Q: What surface does this minibinder cover on its target, archaeal adenosylmethionine decarboxylase?

Target: MKSMRPMSSTSDGKGLIPRGFHVHVDCVGYIPPATDDHSWILELMREAVRNSHAREVHAHVVPFDGSVSPPGFAAVVLIDESHVTAHCYSDRGLLAIDAFTCGKTKPENIIDYLLQSLLAKIPTLQVVNRNHTARFLHDYSIESS

Starting binder: GITRHELAEIFFPKFLEDSEFVFKSMQKFFGEPATPAAVEKFMAQFRQIAQEILDEIDAEDAS

Computed backbone of the complex, before any changes:
Amino acid sequence: MKSMRPMSSTSDGKGLIPRGFHVHVDCVGYIPPATDDHSWILELMREAVRNSHAREVHAHVVPFDGSVSPPGFAAVVLIDESHVTAHCYSDRGLLAIDAFTCGKTKPENIIDYLLQSLLAKIPTLQVVNRNHTARFLHDYSIESS
Amino acid sequence: GITRHELAEIFFPKFLEDSEFVFKSMQKFFGEPATPAAVEKFMAQFRQIAQEILDEIDAEDAS
Repeated sequence: MKSMRPMSSTSDGKGLIPRGFHVHVDCVGYIPPATDDHSWILELMREAVRNSHAREVHAHVVPFDGSVSPPGFAAVVLIDESHVTAHCYSDRGLLAIDAFTCGKTKPENIIDYLLQSLLAKIPTLQVVNRNHTARFLHDYSIESS
Repeated sequence: GITRHELAEIFFPKFLEDSEFVFKSMQKFFGEPATPAAVEKFMAQFRQIAQEILDEIDAEDAS
């Protein structure tokens, strides 16, 4: 195991201070609940953002027909603290959701709202991976692992 | 304050990094190779999505 120091959590005037927090969740067992599932997911993401009190900047979803990538969709809600995304590959039952926030909003509040709604609507959906990570915007070093 | 265009430009590198990470994670989970060609094919689509978002923002802000 590499030697891991805690991120500097105190404001001692130096060190690497996280600029935001990122939660991502990988799910299996996704079954589209409707033929326009991509639109329903985008609206649910927008609802989760409103519930968290983050401010929506823009919302966009692109369905995939299978010609370039597997059938599914990619959805994005830009917020003034960064973003919420969903990536889906429907023919493999895969759904990945993530939220990155760099302000007062906790990204887990967005993700937990989404998961609660998704699990209620899609009973076959199962979370197989969940991570909560401190991230620096474009000025962090890649050499940390 | 920061414009919507400027905010989107900050977002795009994160979006692209996250999309690539998700693709590679899915391939690892199912034991499929994430060759450079496969990664590039998927990433080209996400770069297009980023451009579509920027174009929509610019069109809305110009009206």

A: Its two helices lie across a sheet of strands where histidines mingle with hydrophobic side chains. Everything said here about binding, structures and outcomes alike, is computed rather than measured.

Q: How does the binder fare with F11->I + P13->K?

A: F11 grazes target S82, and P13 has no steady partner. The variant scores below the start, which remains the incumbent. It has no reliable pose, so contacts cannot show which mutation is responsible.

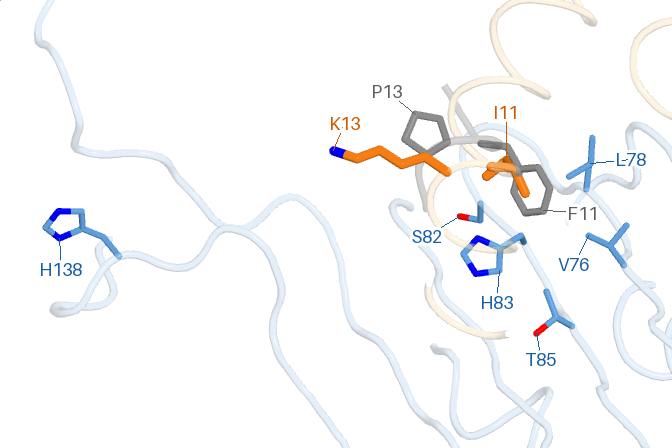
F11->I + P13->K near target L78, S82 and H83, with old side chains gray, new ones orange and target residues blue. Only one of the repeated predictions is pictured each time, with dashes for its possible hydrogen bonds; some don't hold up in repeat predictions, and the text doesn't count them.

Q: What about F29->V + F30->L?

A: In the first helix, F29 rests on target V28 and V128, and F30 on L94. The pair scores far above the start and becomes the incumbent. V29 meets target D26, L94 and V128, while L30 reaches Y89, R92 and L94. Binder S25 gains a hydrogen bond to target D26. Smaller side chains may let the helix settle closer, though neither earns separate credit.

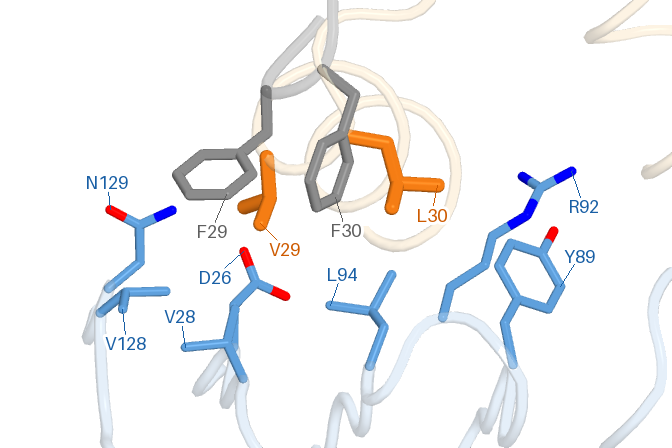
F29->V + F30->L among target D26, Y89, L94 and V128.

Q: And adding E6->W + I53->L?

A: E6 has no consistent contact, whereas I53, in the second helix, nestles against target H58, H60, V76 and L78. This trial scores far below the incumbent and yields no dependable pose. Reshaping the packed isoleucine is the likelier cause.

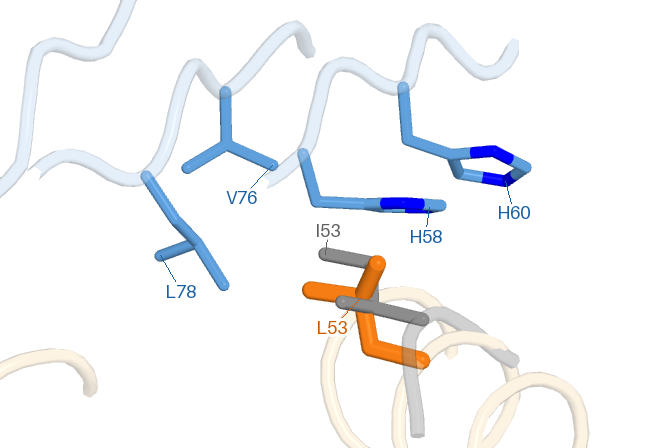
I53->L beside target H58, H60, V76 and L78.

Q: What happens with I49->L + E52->N?

A: In the second helix, I49 touches target V62 and E52 hydrogen-bonds to H60. The result scores far below the incumbent. L49 contacts target H60 and V62, but N52 has no steady partner, and several first-helix contacts disappear. Leucine's different branching or asparagine's shorter reach could be responsible.

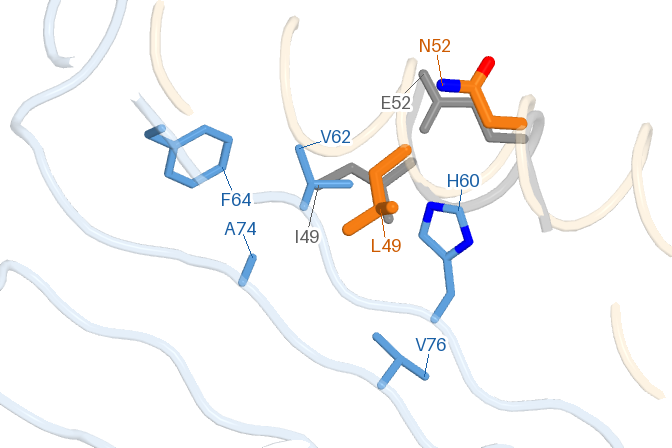
I49->L + E52->N near target H60, V62 and F64.

Q: How about I2->E + E32->T?

A: Both sit in loops, I2 without a regular partner and E32 in a salt bridge with target R92. The variant scores about level with the incumbent and is not kept. Neither new residue holds a contact, suggesting that the bridge is dispensable.

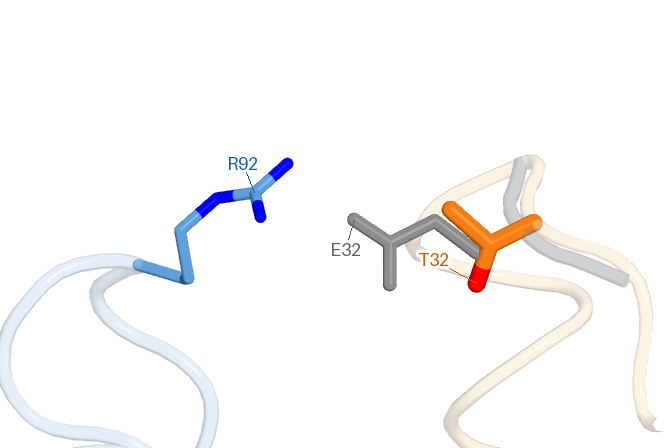
E32->T beside target R92.

Q: What does E17->D + I49->L do?

A: E17, in the first helix, brushes target R135, and I49 leans on V62. Together the mutations score far below the incumbent. D17 still brushes R135, and L49 again adds target H60. Two losses sharing I49->L cast suspicion on leucine's shape, although neither isolates it.

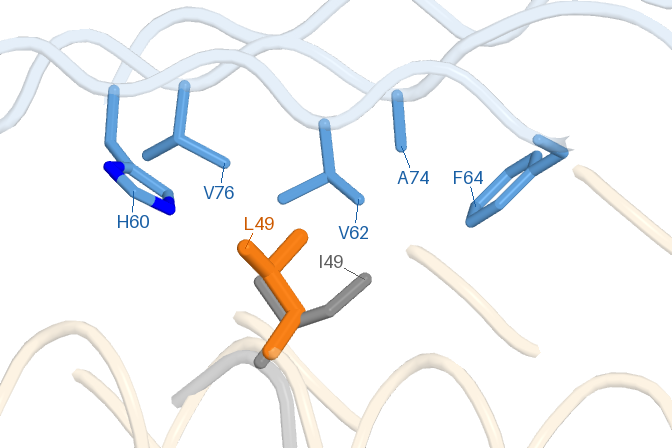
I49->L near target H60, V62 and F64.

Q: And F11->I + F21->I, in the first helix?

A: F11 now lies against target D80, E81, S82 and C102, and F21 against H22 and H24. This pair scores above the incumbent and replaces it. I11 touches target L78 and E81, while I21 only skims R135. Contacts alone do not explain the gain; perhaps these largely polar patches suit bulky rings poorly.

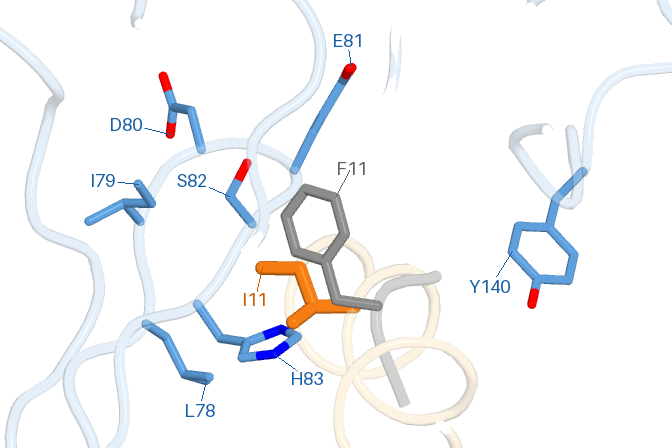
F11->I among target L78, D80, E81 and S82.

Q: What about K14->D alone?

A: K14, in the first helix, rests on target F100. Aspartate scores far below the incumbent, with no convincing pose. It probably lacks the long hydrocarbon stretch that lets lysine cover a ring, and its charge may repel nearby target E81.

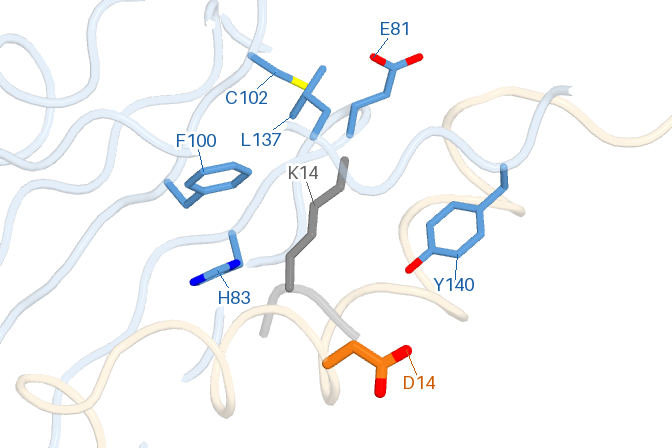
K14->D laid onto the earlier design's pose, near target E81, F100 and L137.

Q: Where does I10->W + E52->M land?

A: I10, in the first helix, has no stable contact, and E52 hydrogen-bonds to target H60. The trial scores roughly even, so the incumbent stays. W10 reaches target C102, and M52 lies against H60. Added packing may merely offset the lost bond.

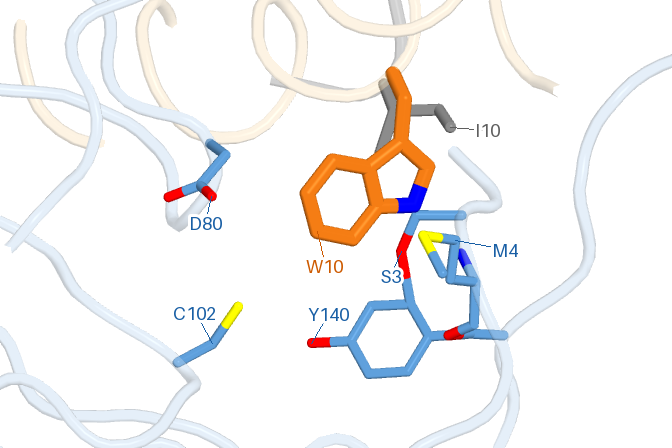
I10->W near target D80, C102 and Y140.

Q: And I53->L by itself?

A: Here I53 contacts target H58, H60 and V76. The mutation scores far below the incumbent. Leucine keeps those partners and adds target L78, so no missing contact explains the drop. The site seems to need isoleucine's shape, branched close to the backbone.

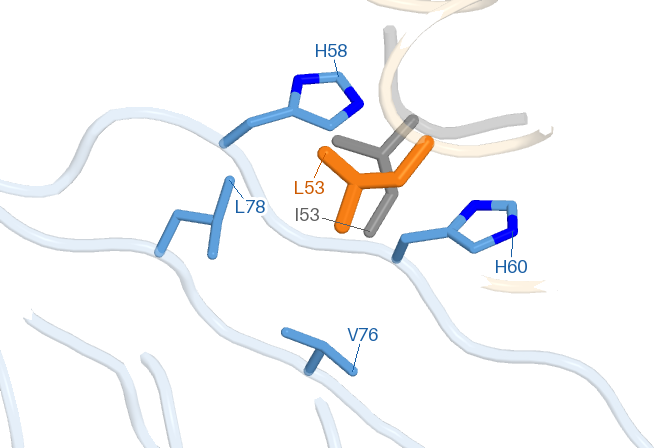
I53->L against target H58, H60, V76 and L78.

Q: What comes of V22->Y + E52->L?

A: V22, in the first helix, sits against target H24, H87 and D98, while E52 bonds to H60. The combination scores far below the incumbent. Y22 touches target H87 and A96 and hydrogen-bonds to the H87 backbone, while L52 hardly reaches H60. Binder F15, D18 and M26 lose packing against target histidines, hinting that tyrosine's bulk displaces the helix.

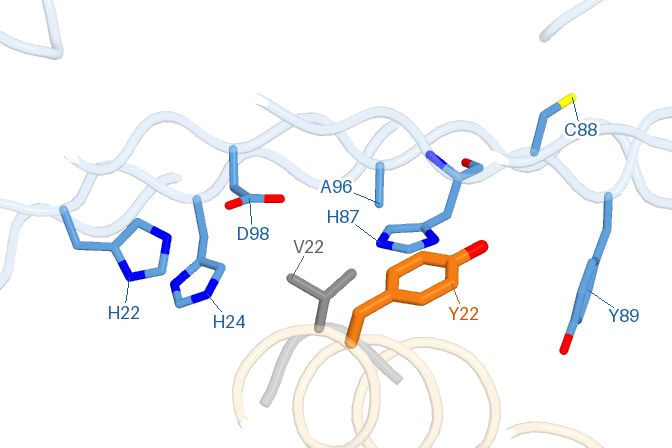
V22->Y among target H24, H87, A96 and D98.

Q: How does F46->D compare?

A: F46, in the second helix, covers target A74 and H87. Aspartate scores above the incumbent and is carried forward. D46 stays against H87 and hydrogen-bonds to it, and binder F42 now touches that histidine too, although V22 loses contacts. A polar partner plausibly suits H87 better than a phenyl ring.

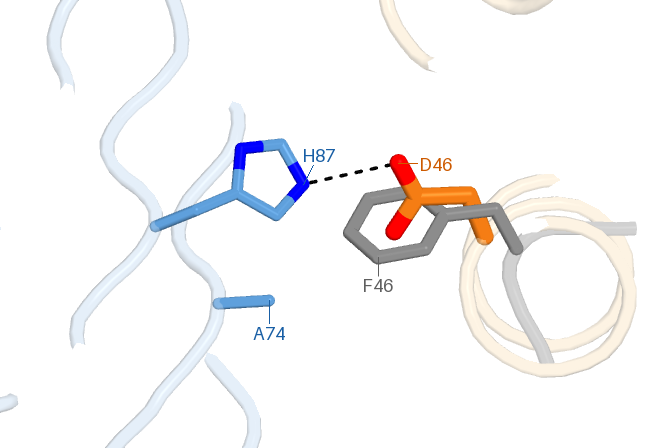
F46->D beside target A74 and H87.

Q: What about E32->D + Q45->M?

A: E32 pairs with target R92, while Q45, in the second helix, touches F64 and hydrogen-bonds to S69. The variant scores about the same as the incumbent, which stays. D32 preserves the salt bridge and M45 keeps only F64, so the S69 bond seems to matter little.

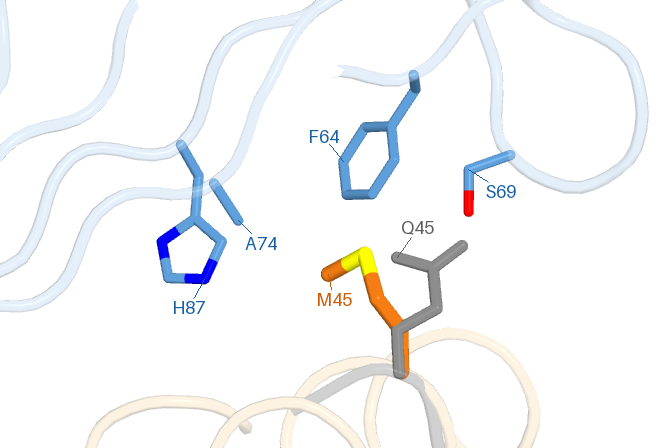
Q45->M near target F64 and S69.

Q: And F15->P + D18->K, in the first helix?

A: F15 rests on target V76, H83 and T85. D18 touches target H22, hydrogen-bonds to H83 and forms a salt bridge with R135, despite lying near the like-charged D98. This trial scores far below the incumbent and gives no trustworthy pose. Proline may distort the helix, and lysine may repel R135.

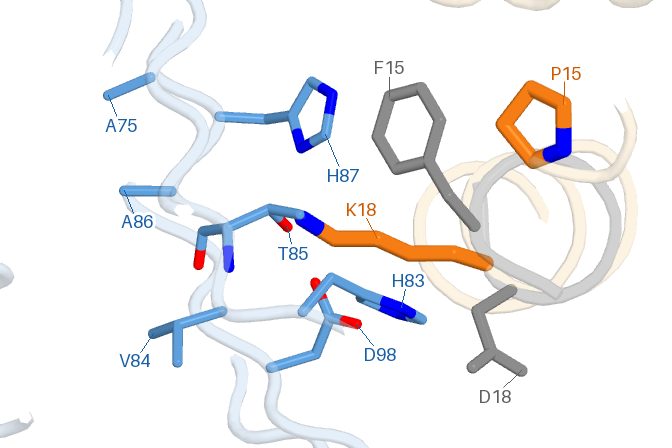
F15->P + D18->K laid onto the earlier design's pose, near target H83, T85 and D98.

Q: What does E52->Q do alone?

A: E52 both lies against target H60 and hydrogen-bonds to it. Glutamine scores about level with the incumbent and is not adopted. It retains both interactions, so the negative charge appears unnecessary.

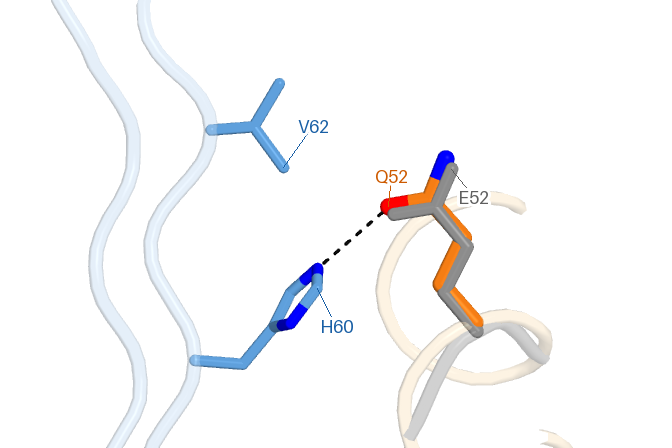
E52->Q beside target H60 and V62.

Q: How about A8->W + K41->Y?

A: A8, in the first helix, just reaches target L78. K41, in the second, touches target V68 and hydrogen-bonds to its backbone. The pair scores far below the incumbent. Y41 keeps those interactions, while W8 takes over L78 from binder F12. Crowding by tryptophan is plausible, but tyrosine could contribute.

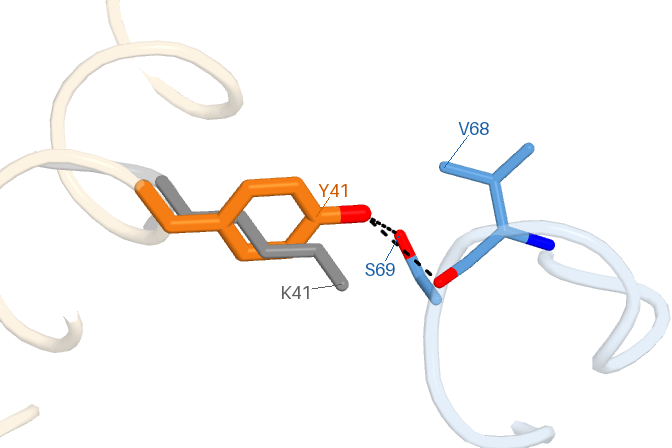
K41->Y beside target V68 and S69.

Q: And F15->L + E52->R?

A: F15 spans target V76, H83 and T85, and E52 bonds to H60. These mutations score below the incumbent. L15 no longer reaches V76, and R52 touches H60 without a hydrogen bond. Either loss could matter.

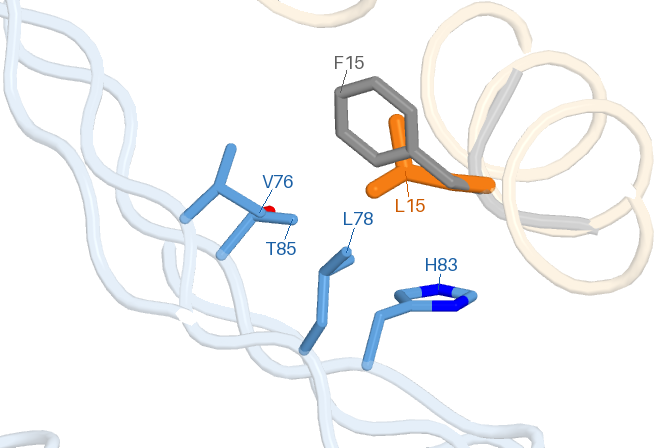
F15->L near target V76, H83 and T85.

Q: Which design ranks highest overall?

A: The one carrying F11->I + F21->I + F29->V + F30->L + F46->D. It scores far above the start, and its interface is confidently predicted.

Its sequence: GITRHELAEIIFPKFLEDSEIVFKSMQKVLGEPATPAAVEKFMAQDRQIAQEILDEIDAEDAS

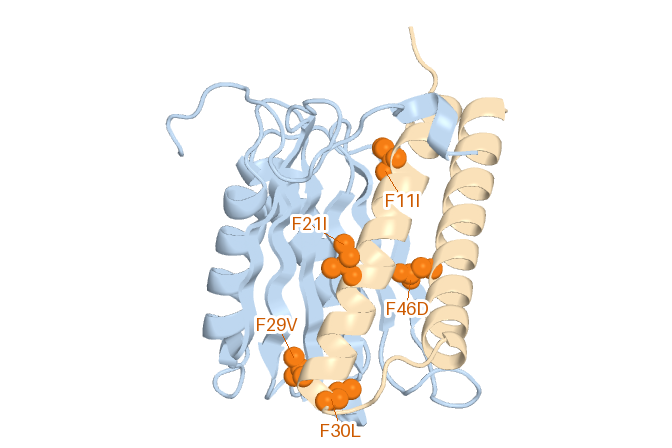
The whole final complex, target pale blue and binder pale orange, with side chains that differ from the start as orange spheres.

Q: What does this target want from a binder?

A: The predictions favor compact aliphatic residues at binder positions 29 and 30, around target L94, and isoleucines at 11 and 21, each supported only as a pair. Single mutations support aspartate at 46 facing target H87, lysine at 14 over F100, and isoleucine at 53 against H58, H60 and V76. Paired mutations suggest keeping binder F15 aromatic, D18 acidic, I49 as isoleucine, and A8 and V22 small. Binder positions 32 and 45 look tolerant, and 52 accepts glutamine.

For predicted binding, avoid aspartate at 14 and leucine at 53, and probably leucine at 49, proline at 15, lysine at 18 and large aromatics at 8 or 22. On this sheet, the predictions favor well-fitting shapes and a polar partner for target H87 over simply adding contacts.